# Nanobody mutations against Gloeothece coenzyme PQQ synthesis D

The target, coenzyme PQQ synthesis D from Gloeothece (possibly a single domain): MLFKFRSDIKLYKFEDLGIVLDETKETCYILNQTATWLLSMMSEFVTLEDLSTLAKQKYQTETKDNIFFEIQEIMRYLSERNIIEVKFCGD

The starting nanobody (VHH): QVQLVESGGGVVQTGDSLMLSCTVSGHLSNILLMGWFRQTPRKQREFVAAIIVIVGITIYGNSVKGRFTVSRDNAKNMVYLRMNSLKPEDTAVYFCAVQDMSGEMKIGSPGYNYWGQGTQVTVSS

Modelled complex:
């Protein structure tokens, strides 16, 4: 599976927070620092493995499964709200 | 504890401009969504415009986009709605509203935490 931030909605950064505005749903989302960073890494279609690799590089002193579980939960959150596009491999 | 008071309503002619003010009092967080809504007697309350205060991001309803501008004066704890190129269909009671920002928020929905009492705007042909 490949993931990408929707090109028709906007991410605004303020200090450690992300603000996602989806005008089509008239909805606004407040994102924590990790979710904001992950979303900014999805400007092109990427895999979960790509994101996990980037996260490990960012948190070089942390090799724990905690960052991997946090990434999975954030990806679920973003997908459930249709903030990211999901593309299945095999085309 | 939070109180909102609209002012600046009145009777104007088609093509005129008008500026509404919303005075906000009480204890508010630094992360606020402030919205303007309008109501006619036989229709549902319509979303007009909103501002995400801390970042100055503005959102407009389709019927007013390009004609209306929302802004804030932080020094006076005021929010403004400048209405240009007014039309008879803009005739309504205008309300300001505020919602504390948390998690997921419906900007165009009338589920805001605090509301003003409204100010009448009438646009003559």
């Amino acid at each position: 599976m490949l993931f990408k931030f929707r090109s028709d909605i906007k991410l605004y950064k303020f200090e450690d927070l992300g603000i996602v505005l989806d005008e089509t749903k008239e909805t606004c989302y407040i994102l924590n620092q990790t979710a904001t960073w992950l979303l900014s890494m999805m400007s092109e279609f990427v895999t979960l493995e790509d994101l996990s690799t980037l996260a490990k590089q960012k948190y070089q002193t942390e090799t724990k499964d905690n960052i991997f579980f946090e990434i999975q939960e954030i990806m679920r959150y973003l997908s459930e709200r249709n903030i990211i596009e999901v593309k299945f491999c095999g085309d | 504890q939070v109180q909102l008071v609209e002012s600046g309503g009145g009777v104007v002619q088609t093509g005129d401009s008008l500026m509404l003010s919303c005075t906000v009092s009480g204890h508010l967080s630094n992360i606020l969504l402030m919205g303007w809504f309008r109501q006619t007697p036989r229709k549902q309350r319509e979303f007009v415009a909103a501002i995400i205060v801390i970042v100055g991001i503005t959102i407009y309803g389709n019927s007013v986009k390009g004609r209306f501008t929302v802004s804030r004066d932080n020094a006076k704890n005021m929010v403004y709605l400048r209405m240009n190129s007014l039309k008879p269909e803009d005739t309504a009671v205008y309300f300001c509203a505020v919602q504390d920002m948390s998690g997921e928020m419906k900007i165009g929905s009338p589920g805001y935490n605090y509301w003003g009492q409204g100010t009448q705007v009438t646009v003559s042909s």

The site centers on target strands bearing Y12, F14, I19, L21 and residues E26 to I30, with loop residue E23 and helical Y77 and R81 nearby. The binder's CDR2 loop lays hydrophobic side chains on the first four, while its CDR3 loop forms backbone hydrogen bonds with target E26, C28 and I30. Numbering is sequential along each chain, with no antibody scheme applied.

All structures and changes in binding are computed predictions, unconfirmed by experiment. Each variant mutates the current lead, the best binder so far, and is compared with it.

## M101I

Does a branched side chain suit this CDR3 position?

Result: M101I is predicted to leave stability about the same and is not kept. Methionine and isoleucine both rest against target I30, so they appear to do a similar job.

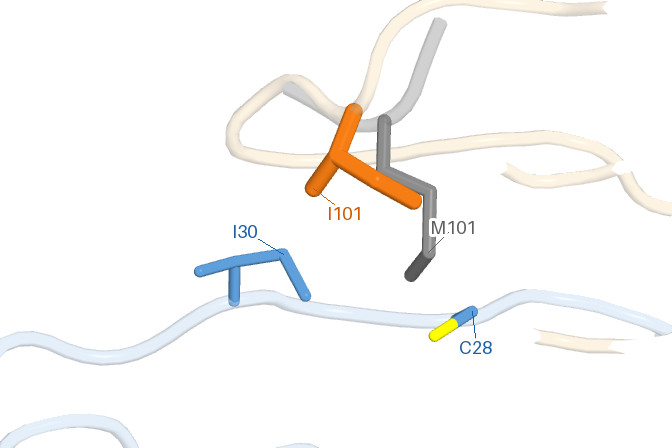
M101I beside target C28 and I30, with the old side chain gray, the new one orange and target residues blue. Here and below, any dashes link polar atoms that lie close in one sampled model; only those that persist from model to model count as bonds in the text.

## I57L

What happens when the branch point moves at CDR2 position 57?

Result: No appreciable change in stability is predicted for I57L, and the starting design remains the lead. Leucine keeps isoleucine's contact with target Y12 and also reaches L21, without evident benefit.

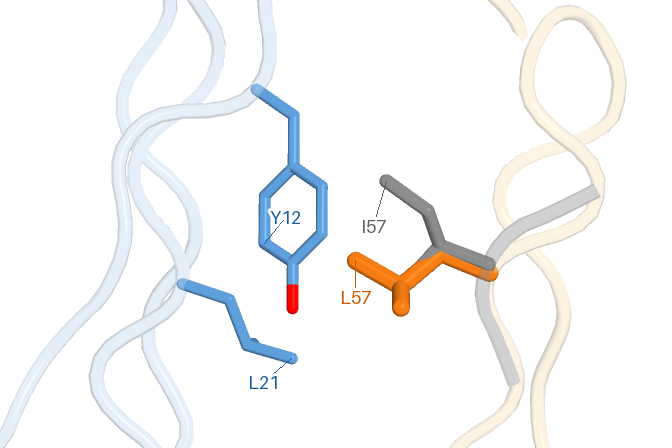
I57L with target Y12 and L21.

## I107K

Can lysine replace this CDR3 isoleucine?

Result: I107K is predicted to destabilize the complex greatly and is discarded. Isoleucine lies against target E26, T27 and C28, and its backbone hydrogen-bonds to that of E26. The variant has no reliable modelled pose, so a mismatch between the flexible, charged chain and this packing site is only an inference.

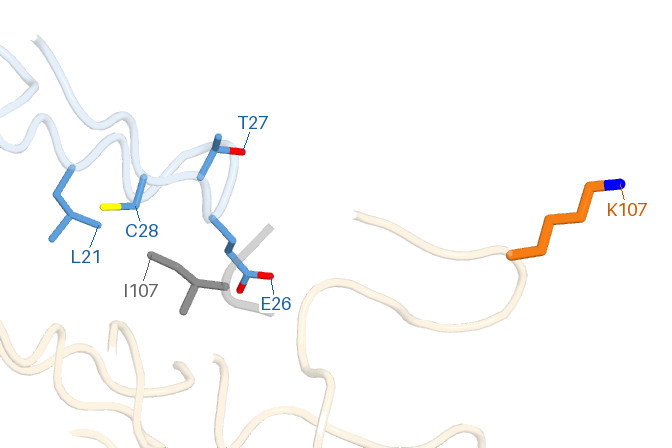
I107K laid onto the earlier design's pose, with target L21, E26, T27 and C28.

## I107R

How does arginine fare at the same position?

Result: A large destabilization is predicted for I107R too, so isoleucine stays. Again the binder cannot be placed with confidence. Both results suggest that nonpolar packing matters more here than a positive charge near target E26.

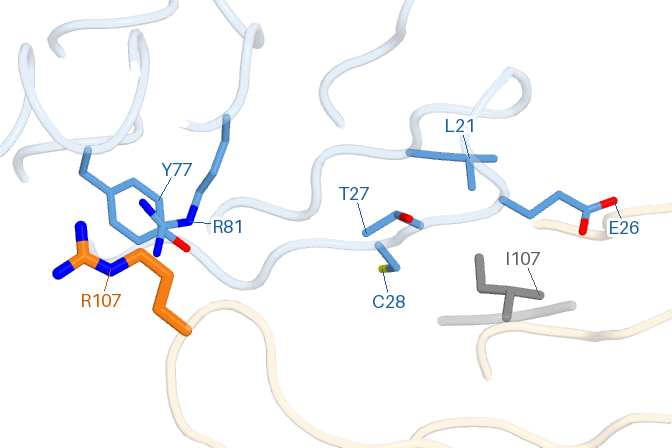
I107R laid onto the earlier design's pose, with target L21, E26, T27, C28, Y77 and R81.

## I57V

What does removing one carbon at position 57 do?

Result: I57V is predicted to stabilize the complex and becomes the current lead. Valine meets target Y12, as isoleucine does. A compact side chain may fit more easily against the ring, though the contacts alone do not explain the gain.

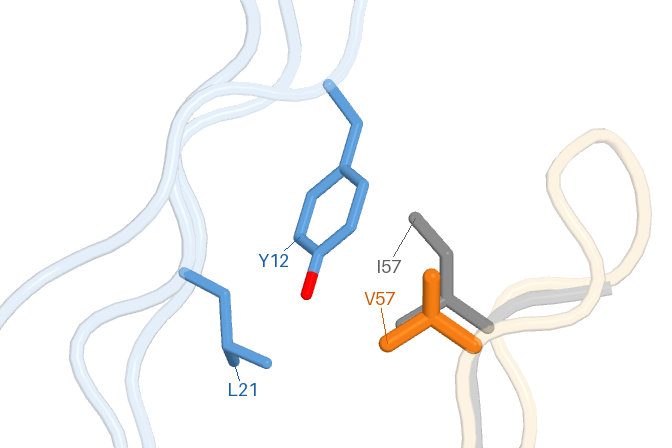
I57V with target Y12 and L21.

## I52V

Does the same shortening suit CDR2 position 52?

Result: The prediction for I52V is a destabilized complex, and it is dropped. Isoleucine sits against target I19, which valine only grazes. Binder L32 gains contact with target I30, apparently too little to compensate.

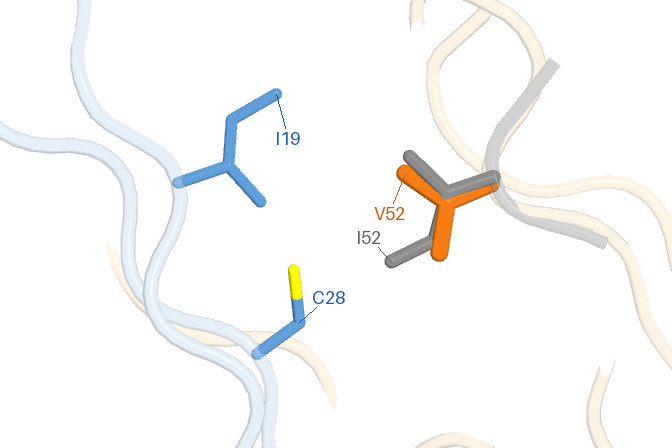
I52V with target I19 and C28.

## M101V

Can a short, branched residue stand in for methionine?

Result: M101V is predicted to destabilize the complex, so methionine remains. In the current lead it touches target C28 and I30, whereas valine retains only I30. Since isoleucine is tolerated in the starting design, valine may simply be too small.

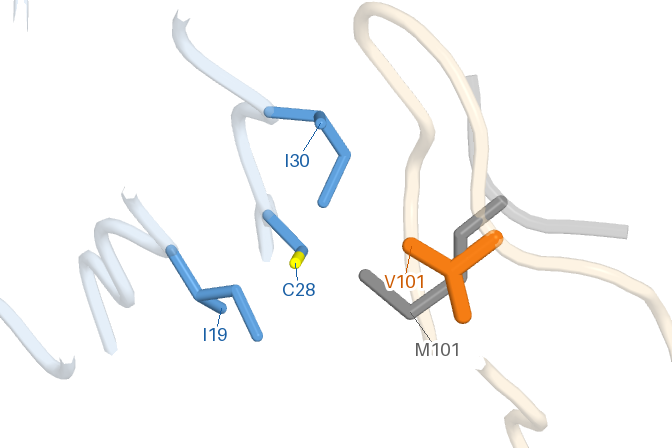
M101V with target I19, C28 and I30.

## M105I

How does isoleucine behave where CDR3 pairs with the target strand?

Result: Predicted stability is essentially unchanged by M105I, which is not adopted. Both residues make the backbone hydrogen bond to target C28. Isoleucine adds packing against C28 that the current lead lacks, but the shared bond may matter more.

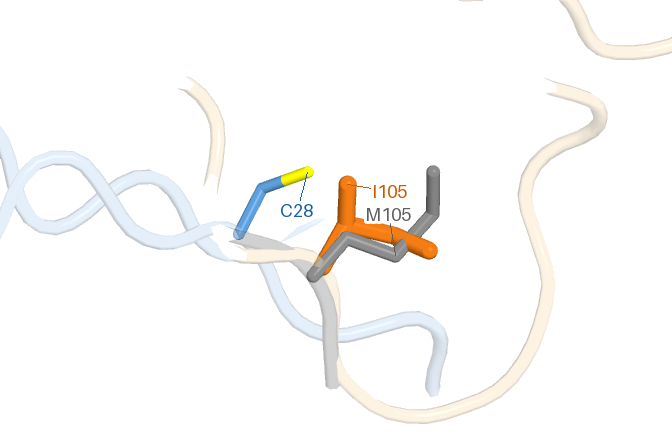
M105I with target C28.

## I59Y

Does an aromatic ring suit CDR2 position 59?

Result: I59Y is predicted to destabilize the complex and is set aside. Isoleucine rests on target L21, while tyrosine only brushes L21 and E23. Binder I52 shifts from target I19 to L21, binder V55 loses target I19, and binder I107 loses target T27. The bulky ring seems to disturb the wider fit.

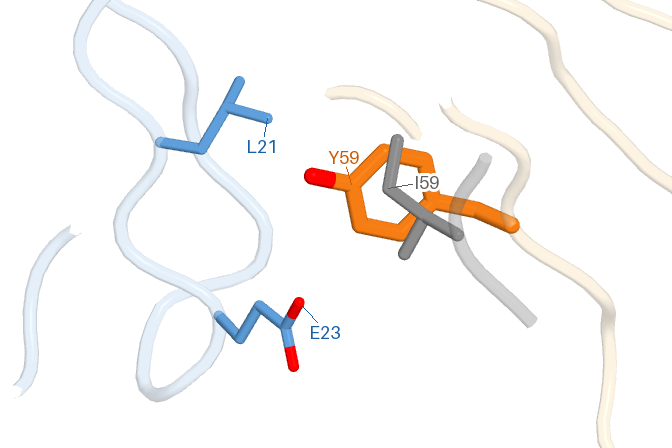
I59Y with target L21 and E23.

## I31F

What does a larger hydrophobic residue do at CDR1 position 31?

Result: I31F is predicted neither to stabilize nor to destabilize the complex, and the lead stands. Isoleucine only skims target L17 and I30, and phenylalanine finds no consistent partner, suggesting a peripheral position.

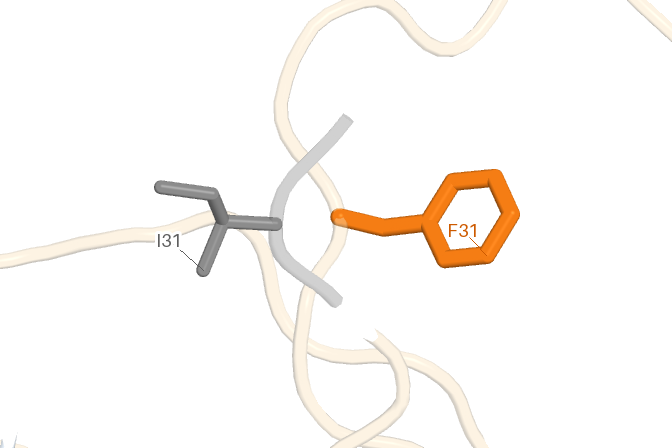
I31F with the old binder laid onto the new pose and no target residue near enough to draw.

## G103D

What follows from giving this CDR3 glycine an acidic side chain?

Result: With G103D, predicted stability holds about level, so glycine stays. The backbone hydrogen bond to target I30 persists. Residue 103 adds a backbone-mediated hydrogen bond with target Y77, and binder M105 gains contact with target I30. The cost of shedding water from aspartate may offset these additions.

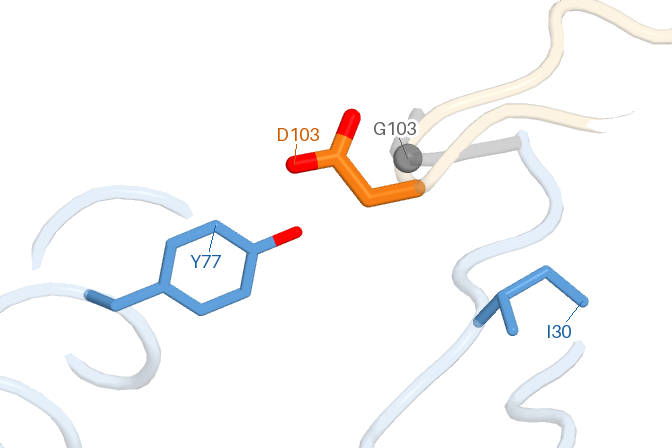
G103D with target I30 and Y77.

## M101Y

How does position 101 respond to tyrosine?

Result: M101Y is predicted to destabilize the complex and is not carried forward. Methionine's contacts with target C28 and I30 disappear, with nothing lasting in their place. The rigid ring probably cannot settle where a medium-sized aliphatic chain can.

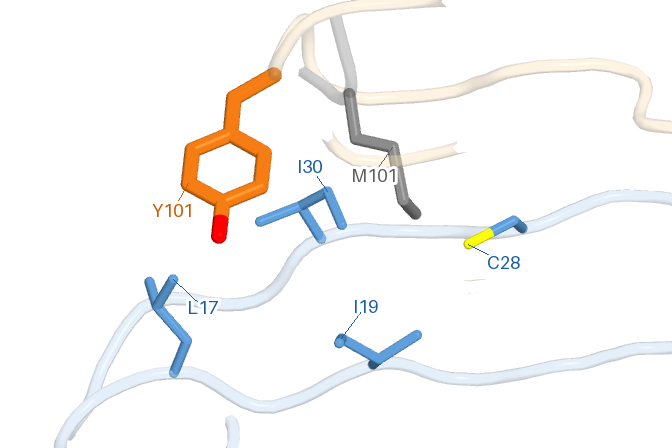
M101Y with target L17, I19, C28 and I30.

## L32F

What does phenylalanine do at CDR1 position 32?

Result: L32F is predicted to stabilize the complex and joins I57V in the current lead. Leucine has no persistent target contact, but the ring reaches target I19, C28 and I30, plausibly filling a hydrophobic gap. Binder M101 gains target L17 and binder M105 gains target I30, while binder I52 loses its close contact with target I19.

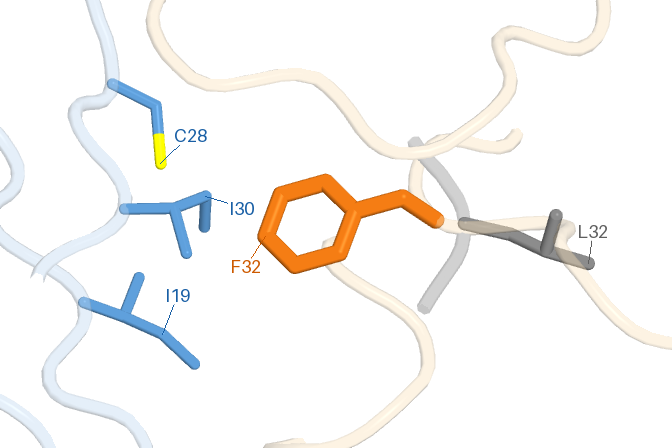
L32F with target I19, C28 and I30.

## V57K

Does position 57 suit a positive charge?

Result: Strong destabilization is predicted for V57K, and valine is retained. Lysine leaves target Y12 to lie on L21 and form a salt bridge with E23. Binder I52 gains target L21, but binder V55 loses target I19 and binder E104 loses target T27. The ion pair appears a poor exchange for the lost packing.

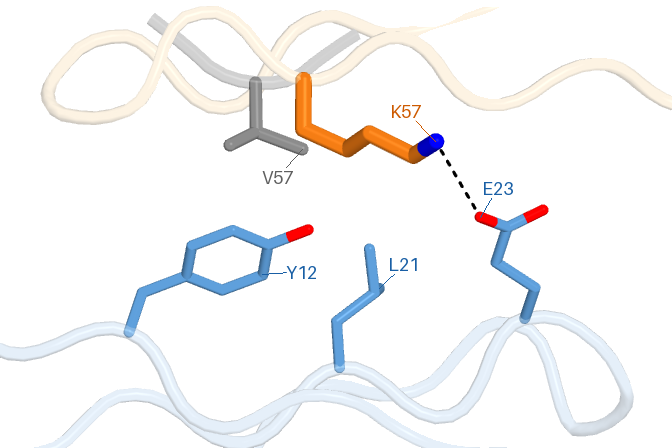
V57K with target Y12, L21 and E23.

## I107L

Are isoleucine and its isomer interchangeable at position 107?

Result: I107L is predicted to destabilize the complex and is rejected. Leucine keeps the backbone bond and packing with target E26 but loses C28. Binder K106 gains a hydrogen bond to target T27, while binder M101 loses target L17. Shape, as well as hydrophobicity, seems to count here.

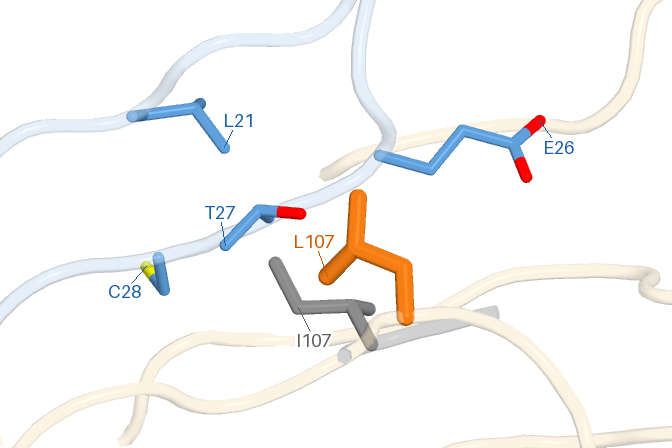
I107L with target L21, E26, T27 and C28.

## I52V on the L32F/I57V background

How does valine at position 52 fare with binder F32 present?

Result: This time I52V is predicted to destabilize the complex greatly, and isoleucine stays. Either residue makes only glancing contact with target I19 and C28, and binder K106 gains a hydrogen bond to target T27. These contacts do not explain the loss; isoleucine might support the binder's own loops.

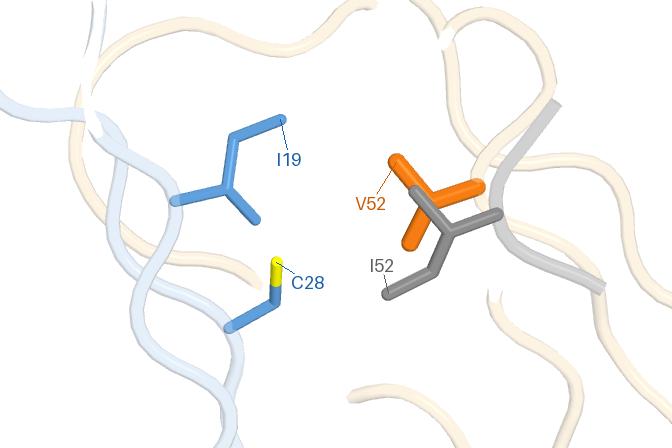
I52V with target I19 and C28.

## G103P

What happens when flexible glycine gives way to rigid proline?

Result: G103P is predicted to stabilize the complex and enters the current lead. The backbone hydrogen bond to target I30 survives, presumably through the carbonyl, since proline has no amide hydrogen. Binder K106 gains both packing and a hydrogen bond with target T27. Proline may hold CDR3 in a shape suited to strand pairing.

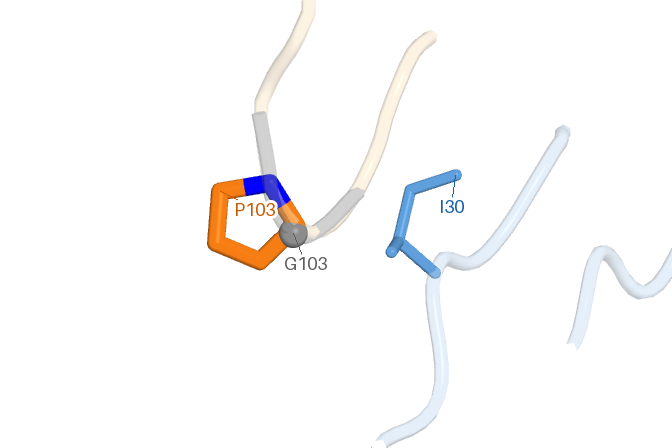
G103P with target I30.

## L32F/I57V/G103P

The best design overall carries these three mutations: QVQLVESGGGVVQTGDSLMLSCTVSGHLSNIFLMGWFRQTPRKQREFVAAIIVIVGVTIYGNSVKGRFTVSRDNAKNMVYLRMNSLKPEDTAVYFCAVQDMSPEMKIGSPGYNYWGQGTQVTVSS

Together they are predicted to stabilize the complex greatly relative to the start, with moderate confidence in the modelled interface.

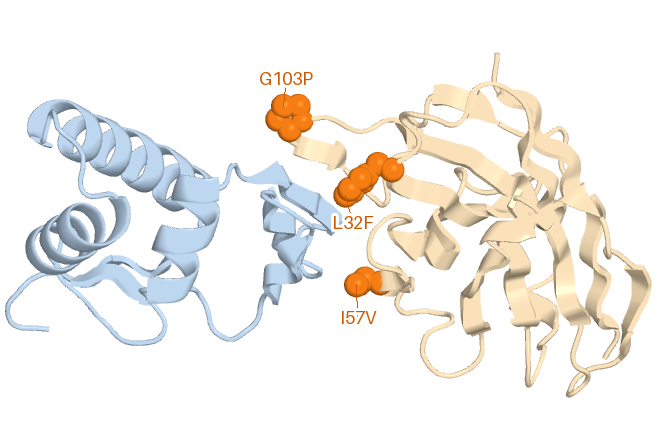
The whole final complex, with the target pale blue, the binder pale orange and the L32F/I57V/G103P side chains as orange spheres.

## What this target wants from a binder

The predictions favor a CDR3 that pairs with the target strand, with binder positions 103, 105 and 107 bonding to the backbones of I30, C28 and E26 respectively. Proline is preferred at 103 and isoleucine at 107, while 105 accepts methionine or isoleucine. In the final model, binder K106 hydrogen-bonds to target T27, and binder E104 and framework K65 form salt bridges with target R81 and E23, though no variant tests these three binder residues.

The predictions also favor closely sized hydrophobic side chains: phenylalanine at 32 over target I19, C28 and I30, valine at 57 against Y12, and isoleucine at 59 on L21. Binder I54 and V55 cover target F14 and I19. Isoleucine at 52 and a medium-sized nonpolar residue at 101 are worth preserving, although neither is a main contact in the final model.

They disfavor positive charge at 57 or 107, leucine at 107, tyrosine at 59 or 101, and valine at 52 or 101. An extra contact alone is no guarantee of better predicted binding.